Q: How does a binder grip a surface where greasy side chains sit among threonines and charged glutamates? The target is a U-box domain-containing protein from Emiliania huxleyi.

Target sequence: MAVAKRPPSVEEEEPPADFVCPITTEVMSDPVMAADGQSYERMAIERWLATKSTSPLTGEELEFTRLFPNHTLRRVIRQWQETARS

Starting minibinder, 91 residues: MRELLEALRELRRAGFSKASLLRTARTYYRLLVLGGADRSFFEWLVRHKRRRYERKGISERAIRGMEFLAYWLRENLDMEIMEEALDRVFQ

Modelled complex:
Amino acid sequence: MAVAKRPPSVEEEEPPADFVCPITTEVMSDPVMAADGQSYERMAIERWLATKSTSPLTGEELEFTRLFPNHTLRRVIRQWQETARS
Amino acid sequence: MRELLEALRELRRAGFSKASLLRTARTYYRLLVLGGADRSFFEWLVRHKRRRYERKGISERAIRGMEFLAYWLRENLDMEIMEEALDRVFQ
């Protein structure tokens, strides 16, 4: 597929910033919300929390380390991806 | 500086935008400086992004350019120089 060779930054494929993981810089596939109010790709934030209890973005201690699936964001991202295809 | 410019030129040739590279660089910088990412996490992230680029069909040359950018930031921690290099390459 031609898309597989292109970088993620082409104009028609530029994702909204809210869909992009603040750790990986990629569009999230399994967004989860952390105690700092930010959504992250689950694999990335779980890896971070395995050895730290702080925000990856600020370094401040998180009130709790439990993660909450962000089902609304996942749906909006999926819809955006499907619309971009058509 | 010369090696950084060459890496950024490879990324430009691969179609990465200045904005995308700047976001990526700022993300690494924030994770290292504000987040305190240790070596293990940083290396996992670099490897994770390589795998995703491979799945997207990004050329090996471009992937190496991206990795150079990441490790350059870890070793130098200087966004002012990084931004100057990006400005020069993307005039």

A: It has to match both shape and polarity. Every structure and effect here comes from computing and comparing models, not from measurement. Each binder mutant is judged against the current lead, initially the starting design, and only improvements carry forward.

Q: Would p.Phe41Ala disrupt binding?

A: Yes, severe disruption is predicted. Binder Phe41, in helix 3, rests against target Ile23, Arg47 and Trp48. With alanine, the binder cannot be placed reliably, probably because removing the ring hollows out the interface.

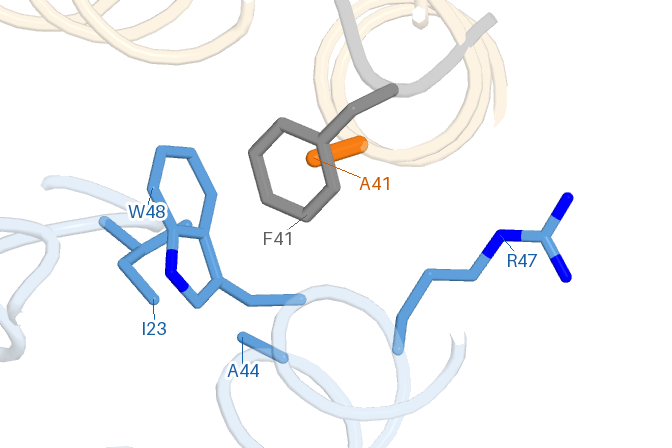
p.Phe41Ala beside target Ile23, Arg47 and Trp48, with the old side chain gray, the new orange and target residues blue. Dashes in these pictures mark polar contacts in a single prediction; some don't hold up in repeat predictions, and the text doesn't count them.

Q: After p.Phe16Tyr with p.Lys56Arg, does binding go down?

A: No, predicted binding stays level. The binder's loop gains a contact from Tyr16 to target Val10, while in helix 3 arginine preserves lysine's positive charge and salt bridge to target Glu26.

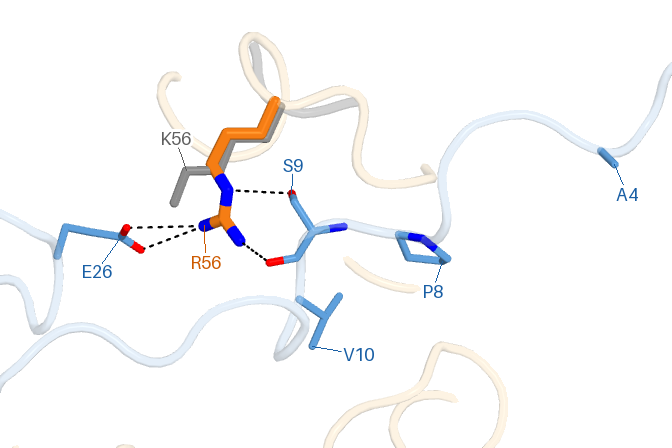
p.Lys56Arg with target Val10 and Glu26.

Q: What would you expect p.Leu31Asp to do to binding?

A: I expect it to weaken binding. Binder Leu31, in helix 2, nestles against target Ile23 and Pro56. Aspartate only grazes target Ile23 and Trp48, and the binder shifts, losing backbone hydrogen bonds to target Lys52 and Gly59. This nonpolar patch probably resists burying a charge.

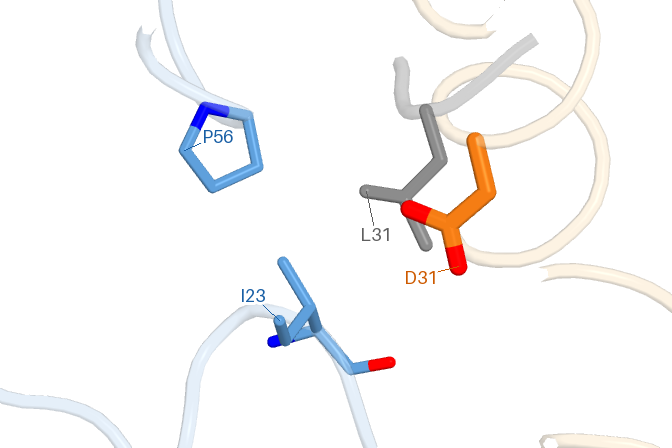
p.Leu31Asp with target Ile23 and Pro56.

Q: Is p.Leu31Trp likely to strengthen binding?

A: No, predicted binding is far weaker, and no dependable arrangement emerges. Tryptophan is hydrophobic but presumably too large for leucine's place beside target Ile23 and Pro56.

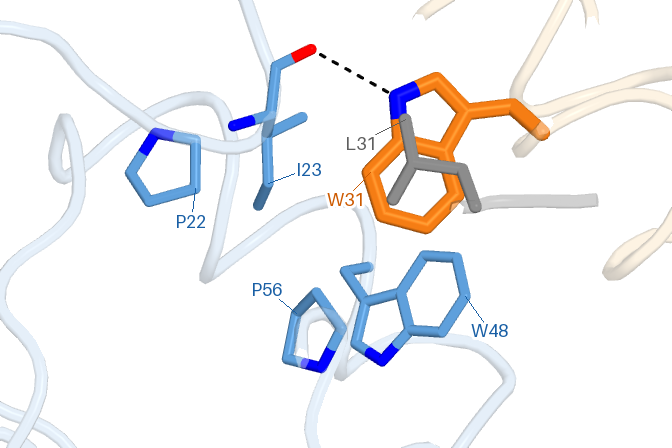
p.Leu31Trp with target Ile23, Trp48 and Pro56.

Q: What is the impact of p.Lys56Trp?

A: Computed binding strength decreases sharply. The salt bridge to target Glu26 gives way to packing against that residue and target Pro7. A rigid, uncharged ring may suit this spot less than a flexible cation.

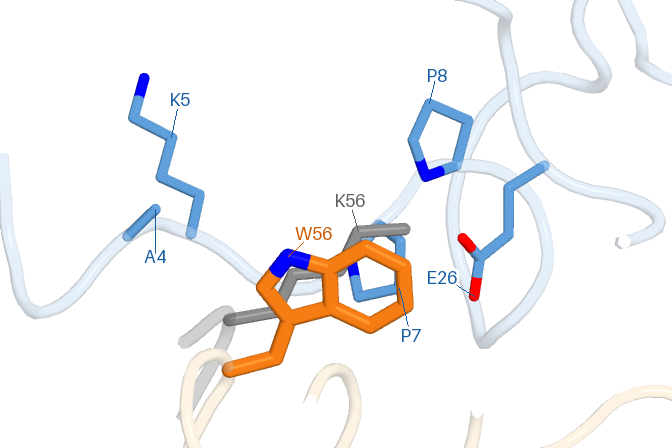
p.Lys56Trp with target Pro7 and Glu26.

Q: Is binding lower or higher after p.Trp44Gln?

A: Much lower, as modelled. Binder Trp44, in helix 3, covers target Met43, Ala44 and Arg47. Glutamine finds no lasting partner, and binder His48 leaves target Thr24. A smaller polar group apparently cannot replace that broad aromatic face.

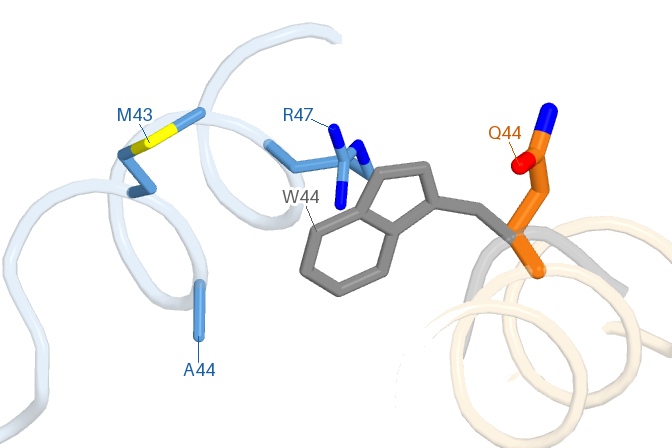
p.Trp44Gln with target Met43, Ala44 and Arg47.

Q: Would p.Leu31Pro with p.Lys49Thr disrupt binding?

A: Yes, predicted binding falls steeply, with no trustworthy placement. In the current lead, Leu31 meets the nonpolar patch, while Lys49 in helix 3 hydrogen-bonds to target Thr24 and Thr25 and pairs with target Glu26. Proline may distort helix 2 and threonine may lack reach, but their effects cannot be separated.

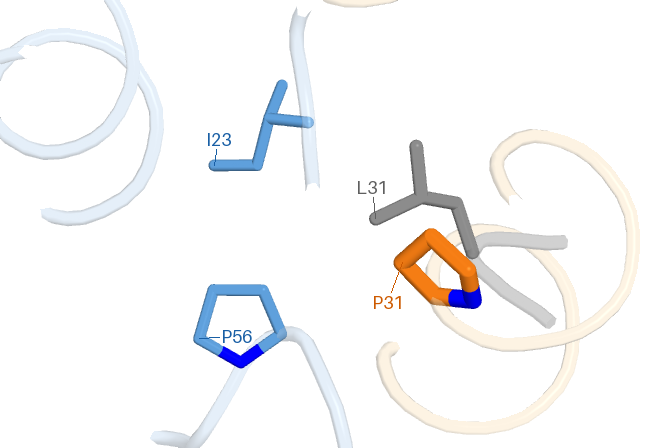
p.Leu31Pro with target Ile23 and Pro56.

Q: After p.Leu34Lys, does binding go down?

A: No, it is predicted to go up, making this mutant the current lead. This helix 2 position keeps its backbone hydrogen bond to target Gly59 but stops leaning on target Thr58. Binder Lys49 and Lys56 also lose their salt bridges to target Glu26, so the contacts do not explain the gain.

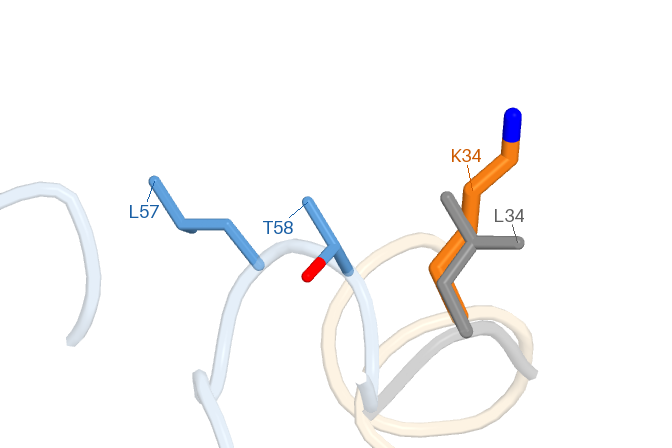
p.Leu34Lys with target Leu57 and Thr58.

Q: What would you expect from p.Leu31Phe?

A: Much weaker binding is expected. The ring keeps target Ile23 but trades target Pro56 for Trp48. Despite new polar contacts elsewhere, binder Arg30, Lys34 and Ala37 lose interactions with target Leu57, Gly59 and Trp48, respectively. The extra bulk probably unsettles its neighbours.

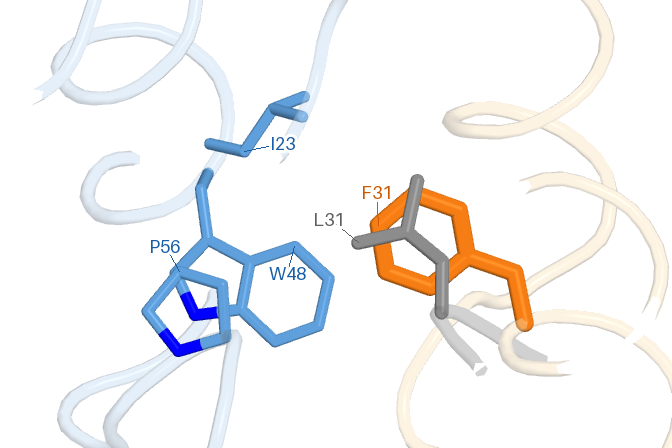
p.Leu31Phe with target Ile23, Trp48 and Pro56.

Q: Is p.Arg23Pro with p.Arg30Asn likely to strengthen binding?

A: No, the pair is predicted to weaken it. In binder helix 2, Pro23 forfeits the salt bridge to target Glu14. Binder Asn30 merely brushes target Pro56, whereas arginine lies along target Leu57 and hydrogen-bonds to its backbone. Lost charge, shorter reach or helix strain could each contribute.

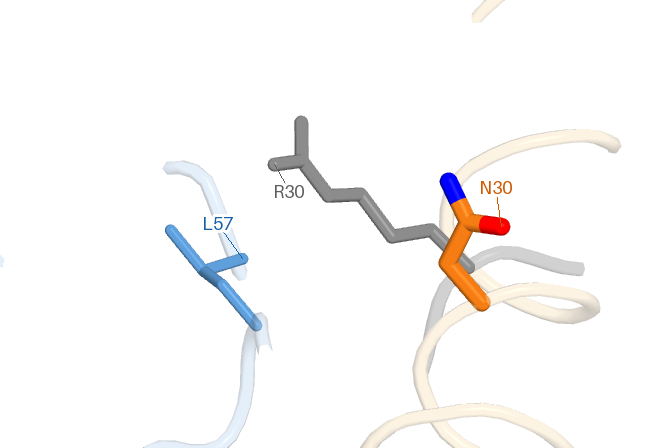
p.Arg30Asn with target Leu57.

Q: How does p.Phe41Trp affect binding strength?

A: It decreases in the prediction. Tryptophan retains contact with target Ile23, Arg47 and Trp48 and adds a hydrogen bond to the backbone of target Ala44. However, binder Leu45 loses target Ile23, suggesting that the larger ring disturbs nearby packing.

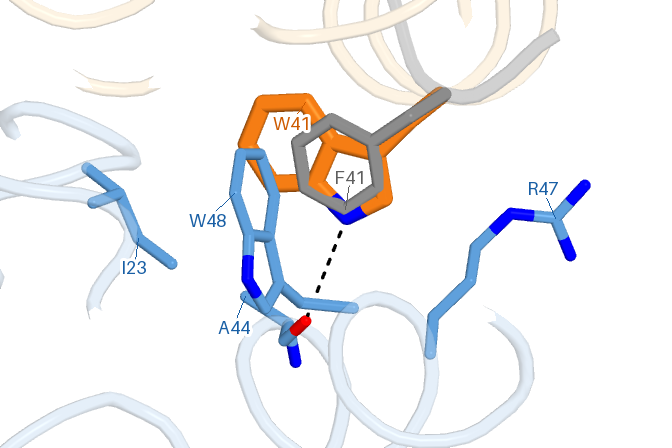
p.Phe41Trp with target Ile23, Ala44, Arg47 and Trp48.

Q: Is binding lower or higher after p.Arg52Tyr?

A: Higher, as computed, so this substitution joins Lys34 in the current lead. In helix 3, tyrosine still lies against target Glu26 without arginine's salt bridge, while binder Lys49 regains its own bridge there. Perhaps the ring leaves that charge freer to pair with lysine.

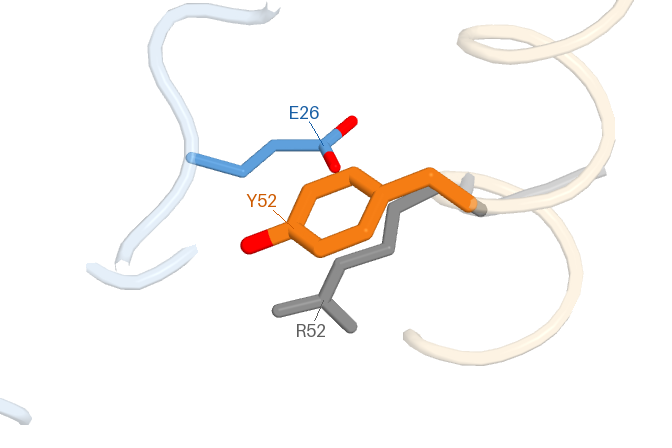
p.Arg52Tyr with target Glu26.

Q: Would p.Phe16Tyr alone disrupt binding?

A: No, modelled binding looks undisturbed. The loop residue swaps a glancing contact with target Pro8 for one with target Val10, so the added hydroxyl probably has little to engage.

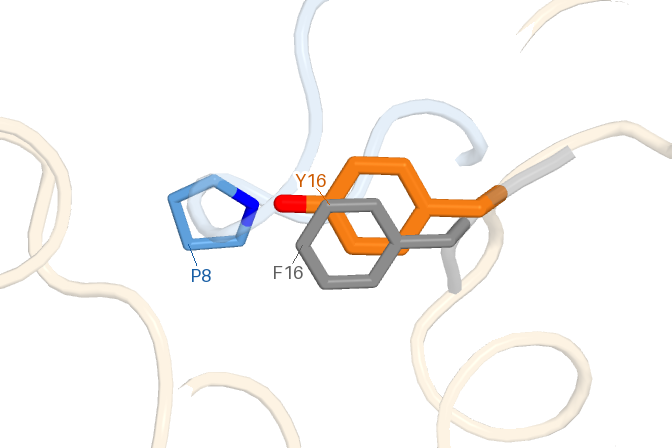
p.Phe16Tyr with target Pro8.

Q: After p.Gly35Ser, does binding go down?

A: No, it is predicted to stay level. Where glycine in helix 2 only skims the target, serine presses against target Trp48 and Pro56 and hydrogen-bonds to the latter's backbone. But binder Leu31 loses target Pro56, and binder Lys34 loses its bond to target Gly59. Gains and losses seem to cancel.

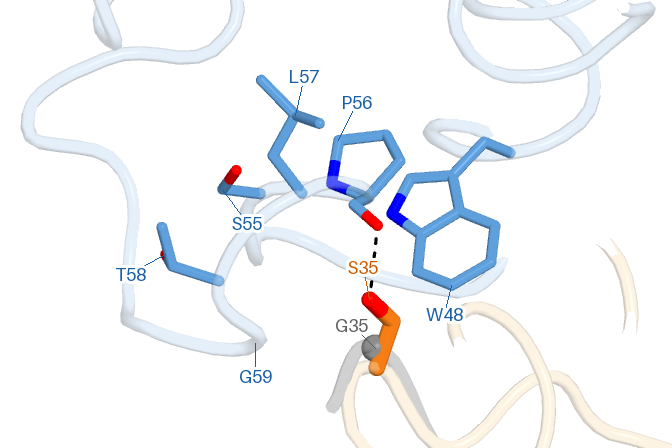
p.Gly35Ser with target Trp48, Pro56 and Gly59.

Q: What would you expect from p.Phe16Val with p.Ala37Met?

A: Stronger binding is expected, and both loop substitutions enter the current lead. Binder Val16 gives up the faint contact with target Pro8, while binder Met37, like alanine, meets target Trp48. Elsewhere, some contacts form and others vanish. Methionine may cover the ring better, but neither substitution appears alone to settle the credit.

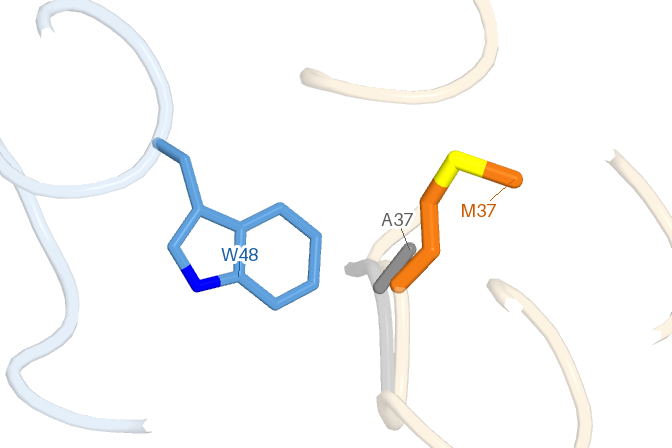
p.Ala37Met with target Trp48.

Q: Is p.His48Asn with p.Lys56Arg likely to strengthen binding?

A: No, the predicted effect is neutral. In binder helix 3, Asn48 keeps histidine's hydrogen bond to target Glu26 but not its contact with target Thr24. Binder Arg56 sits more loosely against target Val10 than lysine does. Retaining the polar bond and the charge may suffice.

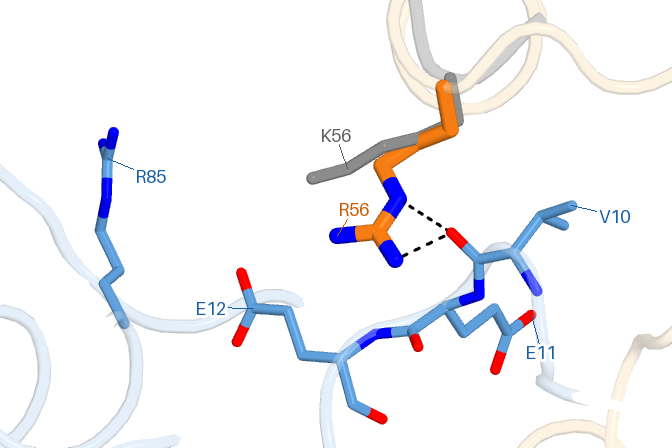
p.Lys56Arg with target Val10 and Glu11.

Q: What is the impact of p.Thr24Ile in the binder?

A: Computed binding strength is essentially unaffected. Isoleucine in helix 2 firms up a marginal contact with target Thr25, but binder Arg23 and Lys56 let go of target Pro15 and Val10, possibly offsetting it.

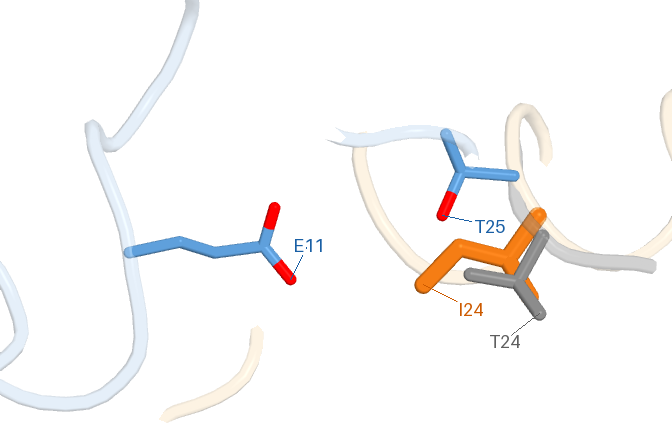
p.Thr24Ile with target Glu11 and Thr25.

Q: Is binding lower or higher after p.Tyr52Arg?

A: Neither; predicted binding is about the same, so tyrosine stays. Both side chains rest against target Glu26, which gains salt bridges from binder Lys49 and Lys56 but loses its hydrogen bond with binder His48. Tyrosine's earlier advantage apparently depends on the surrounding sequence.

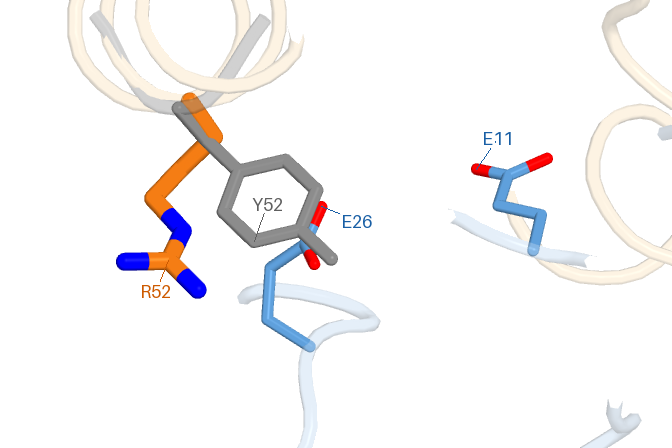
p.Tyr52Arg with target Glu11 and Glu26.

Q: Which design comes out best overall?

A: The one carrying p.Phe16Val, p.Leu34Lys, p.Ala37Met and p.Arg52Tyr. It is predicted to bind far better than the start, with a confidently modelled interface.

Its sequence: MRELLEALRELRRAGVSKASLLRTARTYYRLLVKGGMDRSFFEWLVRHKRRYYERKGISERAIRGMEFLAYWLRENLDMEIMEEALDRVFQ

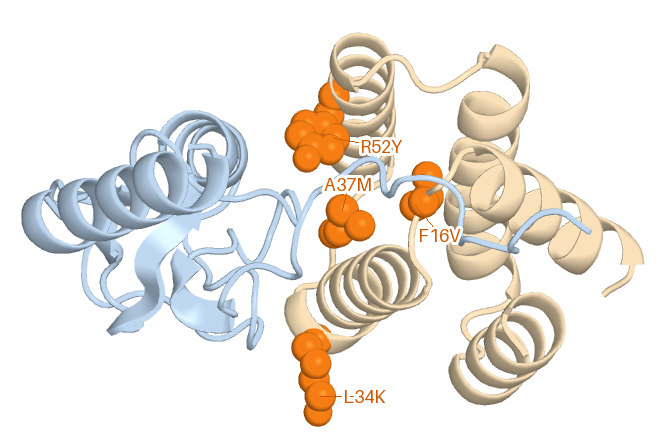
The whole final complex, target pale blue and binder pale orange, with side chains that differ from the start as orange spheres.

Q: What does this target want from a binder?

A: The predictions favor a closely fitted hydrophobic centre: binder Leu31 against target Ile23 and Pro56, binder Phe41 against target Ile23, Arg47 and Trp48, and binder Trp44 over target Ala44 and Arg47. Nearby, they favor lysine at binder position 34 and, as a pair, methionine at 37 and valine at 16.

Around that centre, the preferred design uses long polar side chains. Binder Arg23 pairs with target Glu14, binder Arg30 reaches the backbone of target Leu57, and binder Lys49 hydrogen-bonds to target Thr25, although these three are only ever changed alongside another residue. Binder position 56 accepts lysine or arginine, and 52 accepts tyrosine or arginine in the final sequence.

In the binder, the predictions argue against a negative charge or an aromatic ring at 31, shrinking or enlarging Phe41, a smaller polar residue at 44, tryptophan at 56 and, less certainly, proline in helix 2. An added hydrogen bond need not improve predicted binding when neighbouring contacts are lost.